# Designing a minibinder for a RelE/ParE family toxin

Our target is a RelE/ParE family toxin from a type II toxin-antitoxin system in Bacteroidota, or possibly one domain of it. The site pairs a helix bearing hydrophobic and acidic side chains with the edge of a neighbouring strand.

Here is the target: MEQADRYFNLILDEIEYLAEYPEHGEDYSQIKKEYFRSRIKSHFIFYKINSKIEGIEVIRILHQRMDLESRIYD

And here is our starting binder, 84 residues long: DKELEELAKKFNEIVKKILGEEPKSNYEFTFEPKMKEKLEELLNSEEFRKIAKKDGRKAIIYAMLALFEKLGDHVTVRVTPKKQ

Folding the sequences together gives this model.
Amino acid sequence: MEQADRYFNLILDEIEYLAEYPEHGEDYSQIKKEYFRSRIKSHFIFYKINSKIEGIEVIRILHQRMDLESRIYD
Amino acid sequence: DKELEELAKKFNEIVKKILGEEPKSNYEFTFEPKMKEKLEELLNSEEFRKIAKKDGRKAIIYAMLALFEKLGDHVTVRVTPKKQ
């Protein structure tokens, strides 16, 4: 988490951008049902689109190295 | 339900209270009701309060990261436009 401190504003800016334009992220549903993701620097933001709300539902924020080694597809 | 949803939205109100002003964001961050206990623990922690007094945007992201780490993959945070 210490390294994430350097990118807090960038991560928040990307989350807010995705909340306004949810479909601009990558459709990740073939790997994990209903997931979208967006990359910001060395992190991935995973989220879902809920048609009943204006915005997004954030699920995870992962460091890119961990995502390559993690089991996001489980 | 409605009481639980209102409780989850109180995170944003508490951050405003600690910070003394609106966080610099046009979006509201709503934590799920099942996050309540861990959220309350976080809000009472000295580390969070230090961050929240300095930077409201940082406090929001720190809270999301900390709660996702503690609660795992099955919780979400809604990000919706603030009402004017």
């Amino acid at each position: 988490m210490e390294q994430a401190d350097r990118y807090f504003n960038l991560i928040l800016d990307e989350i807010e951008y995705l909340a306004e334009y949810p479909e601009h992220g990558e459709d990740y549903s073939q790997i994990k049902k209903e997931y979208f993701r967006s990359r910001i620097k060395s992190h991935f933001i995973f989220y879902k689109i809920n048609s009943k709300i204006e915005g997004i539902e954030v699920i995870r924020i992962l460091h890119q190295r961990m995502d390559l080694e993690s089991r996001i597809y489980d | 339900d409605k009481e639980l949803e209102e409780l989850a939205k109180k995170f944003n109100e508490i951050v405003k209270k600690i910070l003394g002003e609106e966080p610099k964001s046009n979006y509201e961050f709503t934590f799920e009701p099942k996050m309540k206990e861990k959220l309350e623990e976080l809000l009472n922690s000295e580390e969070f309060r230090k961050i929240a007094k300095k930077d409201g945007r940082k406090a929001i992201i720190y809270a999301m990261l900390a709660l996702f780490e503690k609660l795992g993959d099955h919780v979400t945070v809604r990000v919706t436009p603030k009402k004017q």

Every structure and binding effect I describe comes from a prediction model, with no laboratory measurement behind it.

The binder meets this site mainly through strand 1, helix 4 and strand 2. Each variant is made from the best design so far, which I call the baseline. Residues belong to the binder unless I assign them to the target.

## Facing the acidic helix

We begin with Y27E, F68I and R78V, and this sequence is predicted to bind more loosely. Y27 rests against target E16 and A19, whereas glutamate brings a like charge near target E16. Isoleucine at 68 trades target V58 and I59 for target I61, and valine at 78 gives up a salt bridge to target E57. Any of these could contribute.

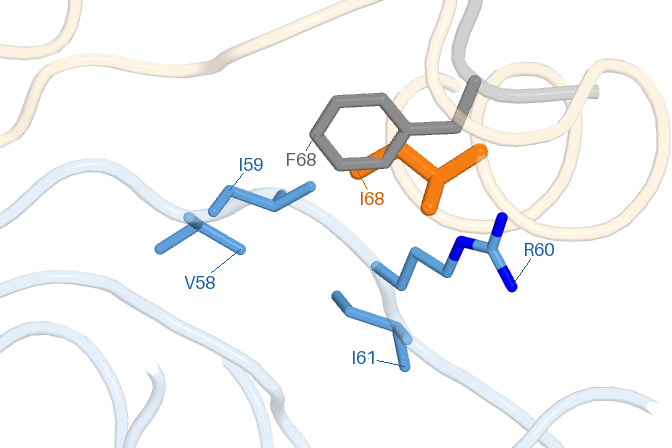
F68I beside target V58, I59, R60 and I61, with the old side chain gray, the new one orange and target residues blue. Only one of the repeated predictions is pictured each time, with dashes for its possible hydrogen bonds; the discussion ignores those that don't recur across predictions.

After N26S, Y27K and R57D, the binder is expected to hold on far more loosely than the baseline. The model cannot place it reliably, so we have only the old contacts to go on. R57 forms salt bridges with target D13 and E16, and aspartate would plausibly turn that attraction into repulsion, though the other edits may share the blame.

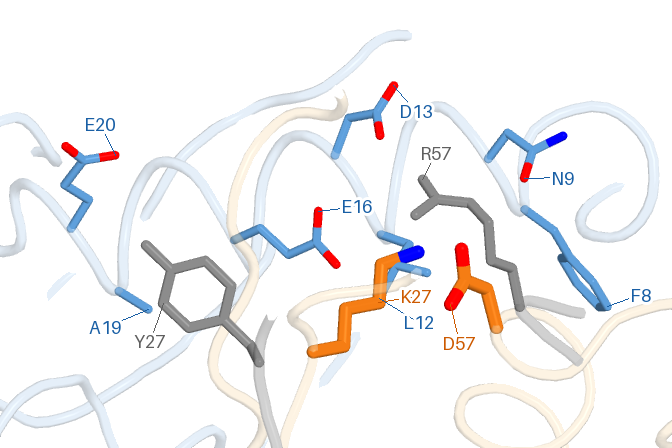
R57D and Y27K, laid onto the earlier design's pose, near target N9, L12, D13 and E16.

## Strand 2 and the loop before it

Carrying V79I, the design is predicted to be a weaker binder. V79 lies against target I15, A19 and I56, with a backbone hydrogen bond to the last. Isoleucine keeps all that and reaches target V58, while D73 stops packing against target R60. Perhaps the extra carbon crowds a space that valine already fills.

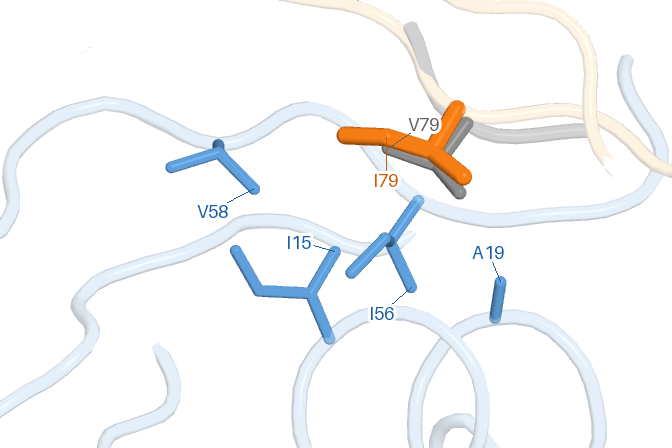
V79I among target I15, A19, I56 and V58.

The sequence containing V75W binds more loosely in the model. Both side chains only graze target V58 and I59, so the large ring buys no packing. Elsewhere, S25 loses its hydrogen bond to target E16 and D73 its salt bridge to target R60, suggesting an indirect disturbance.

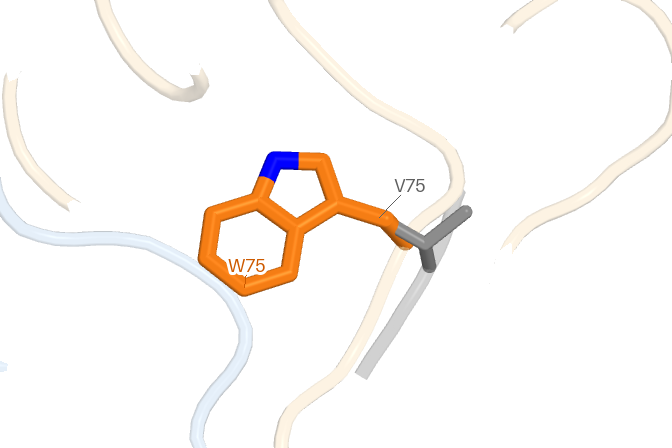
V75W, with no target residue close enough to be drawn.

After D73S, the binder is predicted to hold on more tightly, and this becomes our baseline. The aspartate pairs with target R60, while serine merely brushes that residue and its surroundings. Across the interface, Y27 takes over from S25 in hydrogen bonding to target E16, and R57 gains a bond to the backbone of target N9. The binder may settle differently, but the local contacts don't explain the gain.

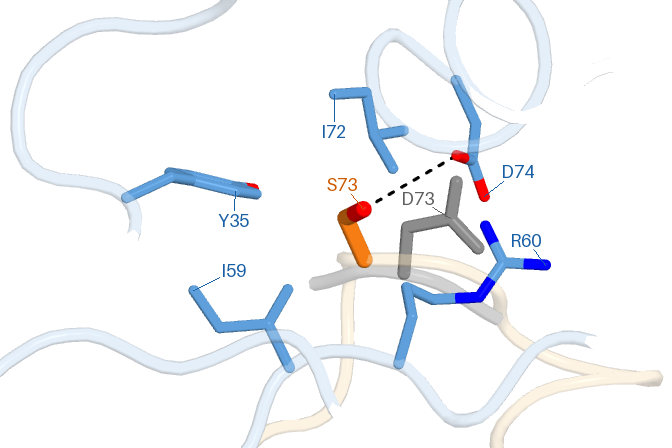
D73S near target Y35, I59, R60, I72 and D74.

## Helix 4 and its surroundings

With R57L, M64I and F68L, we have a computed binder weaker than the new baseline. Leucine at 57 still touches target L12 but cannot make arginine's salt bridges or side-chain hydrogen bonds. Position 64 lets go of target I15, and position 68 of target V58 through I61. Polar and hydrophobic contacts disappear together, so we can't separate their costs.

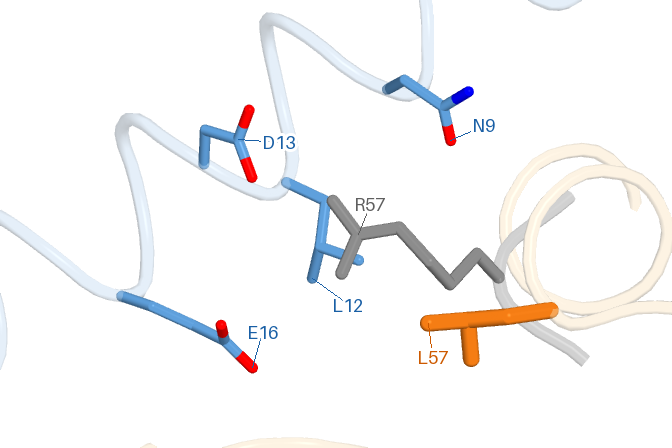
R57L beside target N9, L12, D13 and E16.

The variant containing I60R, Y62W and R78A is modelled as binding more loosely. Position 60 loses its hydrophobic contact with target L12, while tryptophan at 62 meets target F8 as tyrosine does. Alanine at 78 removes the salt bridge to target E57, and R57 also loses its pairing with target E16. The lost contacts seem likelier causes than the ring swap.

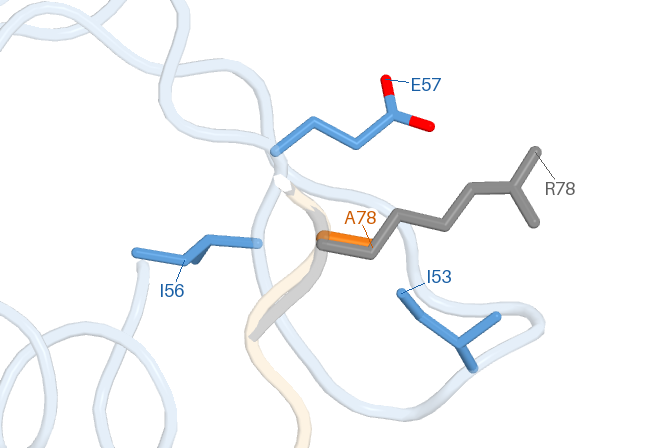
R78A near target I53, I56 and E57.

After K54R, the predicted hold is about as tight as the baseline's, and the edit is not kept. Neither side chain makes a lasting contact from this loop in this comparison, and the charge is preserved.

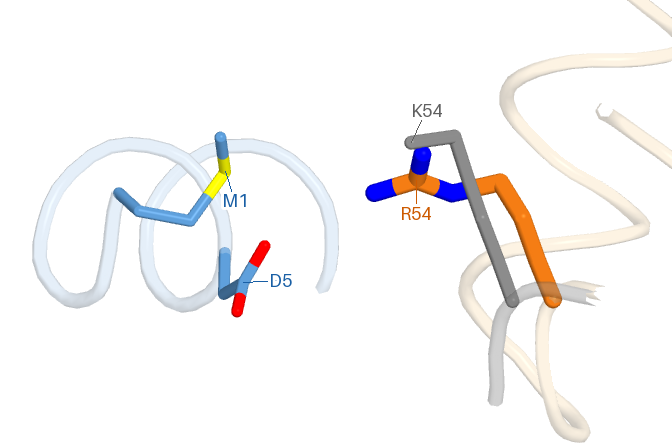
K54R with target M1 and D5.

## Across the target's helical face

Carrying S25H, Y27W and I61A, the binder is expected to be weaker. Histidine adds hydrogen bonds to target E20 and the backbone of target E16, and tryptophan spreads onto target L12 and I15. But alanine at 61 no longer reaches target I11, and R57 loses its bonds to target N9. Those losses may outweigh the additions, although no edit is tested alone.

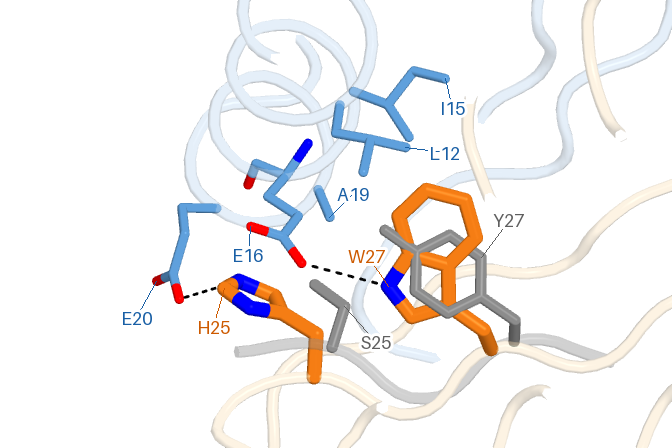
Y27W and S25H against target L12, I15, E16, A19 and E20.

The sequence containing K24R, Y62W and L65F binds with essentially unchanged predicted tightness. R24 gains a salt bridge to target E20, and F65 extends from target I61 to target F8, I11 and H43. Meanwhile, position 62 nearly loses target F8. Gains and losses might cancel, and the baseline stands.

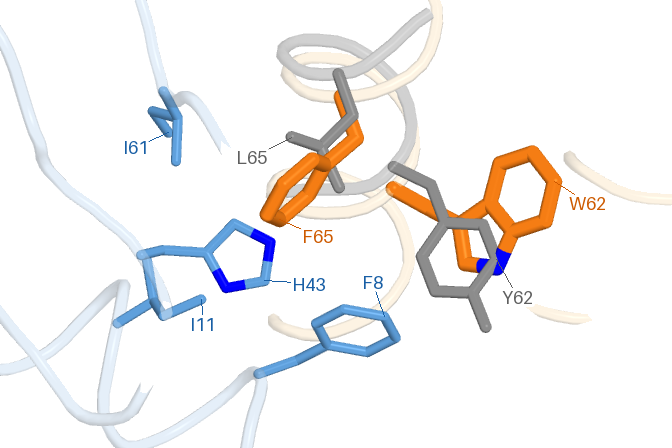
L65F and Y62W near target F8, I11, H43 and I61.

## The charged rim

After K58A, S73D and T80V, the modelled binder holds on about as tightly as the baseline. Alanine gives up a salt bridge to target D5, aspartate restores the one to target R60, and position 80 touches target I53 either way. Since serine at 73 was favored alone, the other edits may be offsetting its reversal. We keep the baseline.

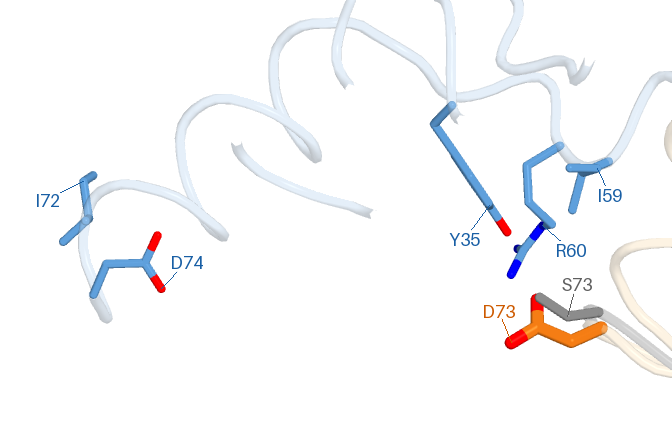
S73D near target Y35, I59, R60, I72 and D74.

Carrying K24E, the design is predicted to bind much like the baseline, and is set aside. Lysine only skims target E16. Glutamate gains a hydrogen bond to it through the backbone but also brings a like charge close, perhaps an even trade.

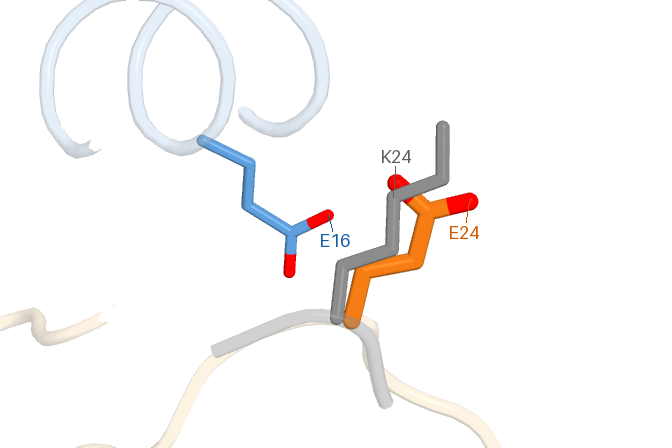
K24E beside target E16.

## The binder's strands and the adjoining helix

The sequence containing F68P, V75A and V79K is computed to bind far more loosely, with no dependable placement on the target. Proline removes the ring lying along target V58 through I61 and may disrupt helix 4. Lysine puts a charge where valine meets the hydrophobic target I15 and A19. Either could be costly, and we can't exclude V75A, though V75 scarcely contacts the target.

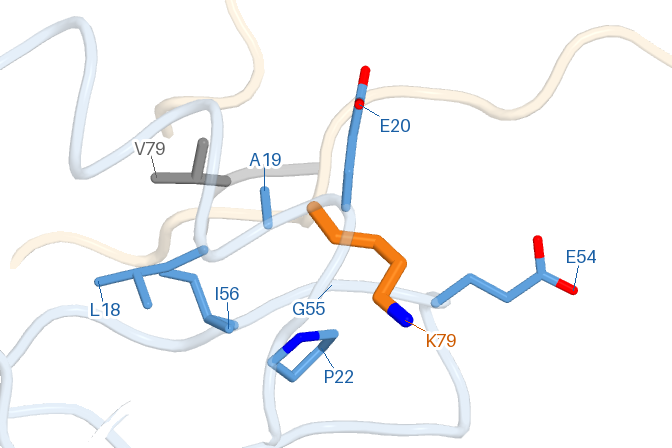
V79K, laid onto the earlier design's pose, near target A19, E20, E54 and I56.

After S25F, K58A and T80V, the binder is predicted to hold on more tightly, and all three edits enter the baseline. Serine at 25 touches only target E16, while phenylalanine also covers target A19 and E20. Remember that glutamate has a hydrocarbon stem on which a ring can rest. A58 gives up the salt bridge to target D5, and position 80 shifts from target I53 to target E54. It is tempting to credit the ring, but the earlier variant with K58A and T80V also carried S73D, so S25F is never isolated.

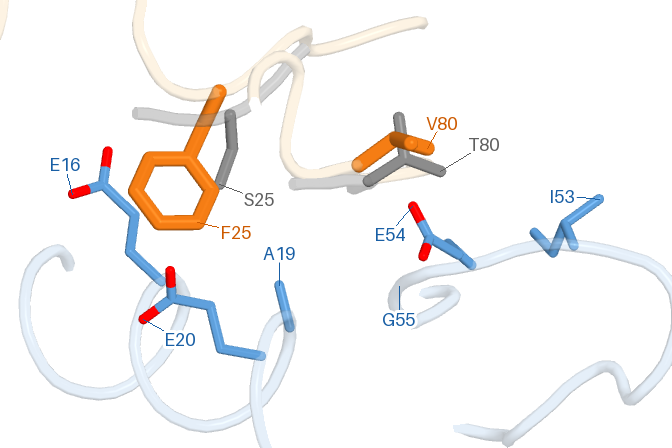
S25F and T80V with target E16, A19, E20, I53 and E54.

Carrying V79W, the binder is expected to be weaker than this baseline. The backbone bond to target I56 survives, but the side chain leaves target A19 and reaches target L12 and E16. Y27 loses its contacts with those same two residues, so I infer that the bulky ring displaces it.

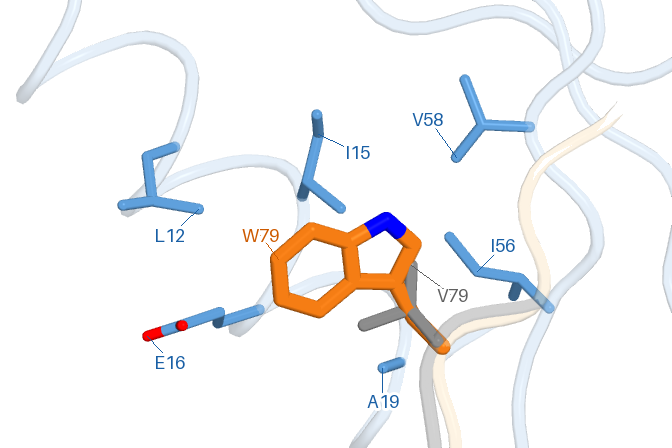
V79W among target L12, I15, E16, A19, I56 and V58.

The sequence containing R57G binds more loosely in the prediction. Arginine's packing against target L12 and its salt bridges to target D13 and E16 give way to faint contacts. This single edit supports a role for the arginine, although glycine may also destabilize the helix.

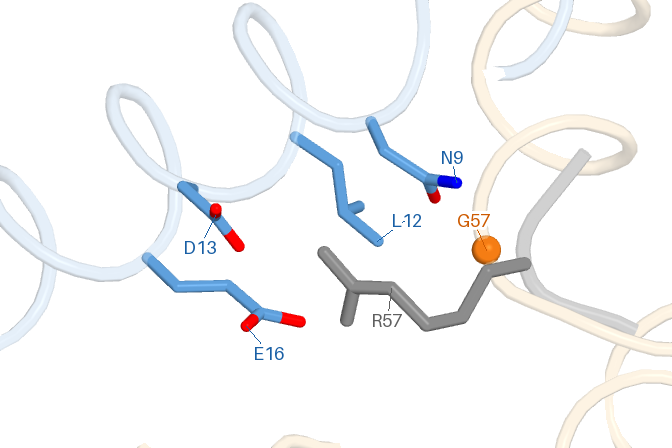
R57G beside target N9, L12, D13 and E16.

## What this target wants

The best design overall carries S25F, K58A, D73S and T80V. It is predicted to bind far better than the start, and its interface is modelled with confidence.

Here is its sequence: DKELEELAKKFNEIVKKILGEEPKFNYEFTFEPKMKEKLEELLNSEEFRKIAKKDGRAAIIYAMLALFEKLGSHVTVRVVPKKQ

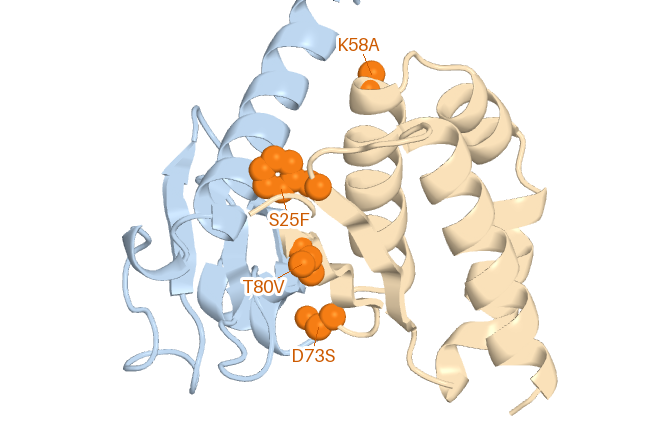
The final complex, with the target pale blue, the binder pale orange and side chains that differ from the start as orange spheres.

So what do the predictions favor? Against the target's acidic helix, they favor arginine at 57, pairing with target D13 and E16. The best design adds aromatic cover from F25 and Y27 around target E16. Along helix 4, I60, I61, Y62, L65 and F68 supply a hydrophobic face for target F8, I11, L12 and the neighbouring strand, though these positions were only edited in combinations.

At the strand edge, V77 and V79 make backbone hydrogen bonds to target V58 and I56. The predictions prefer compact valine at 79 and, in the preceding loop, serine over aspartate at 73.

They disfavor extra bulk at 75 or 79 and the loss of R57. With less certainty, they also warn against charges at 27, 60 or 79, smaller side chains at 61, 68 or 78, and proline in helix 4. An added contact or salt bridge does not by itself mean tighter predicted binding, so always ask what it costs elsewhere.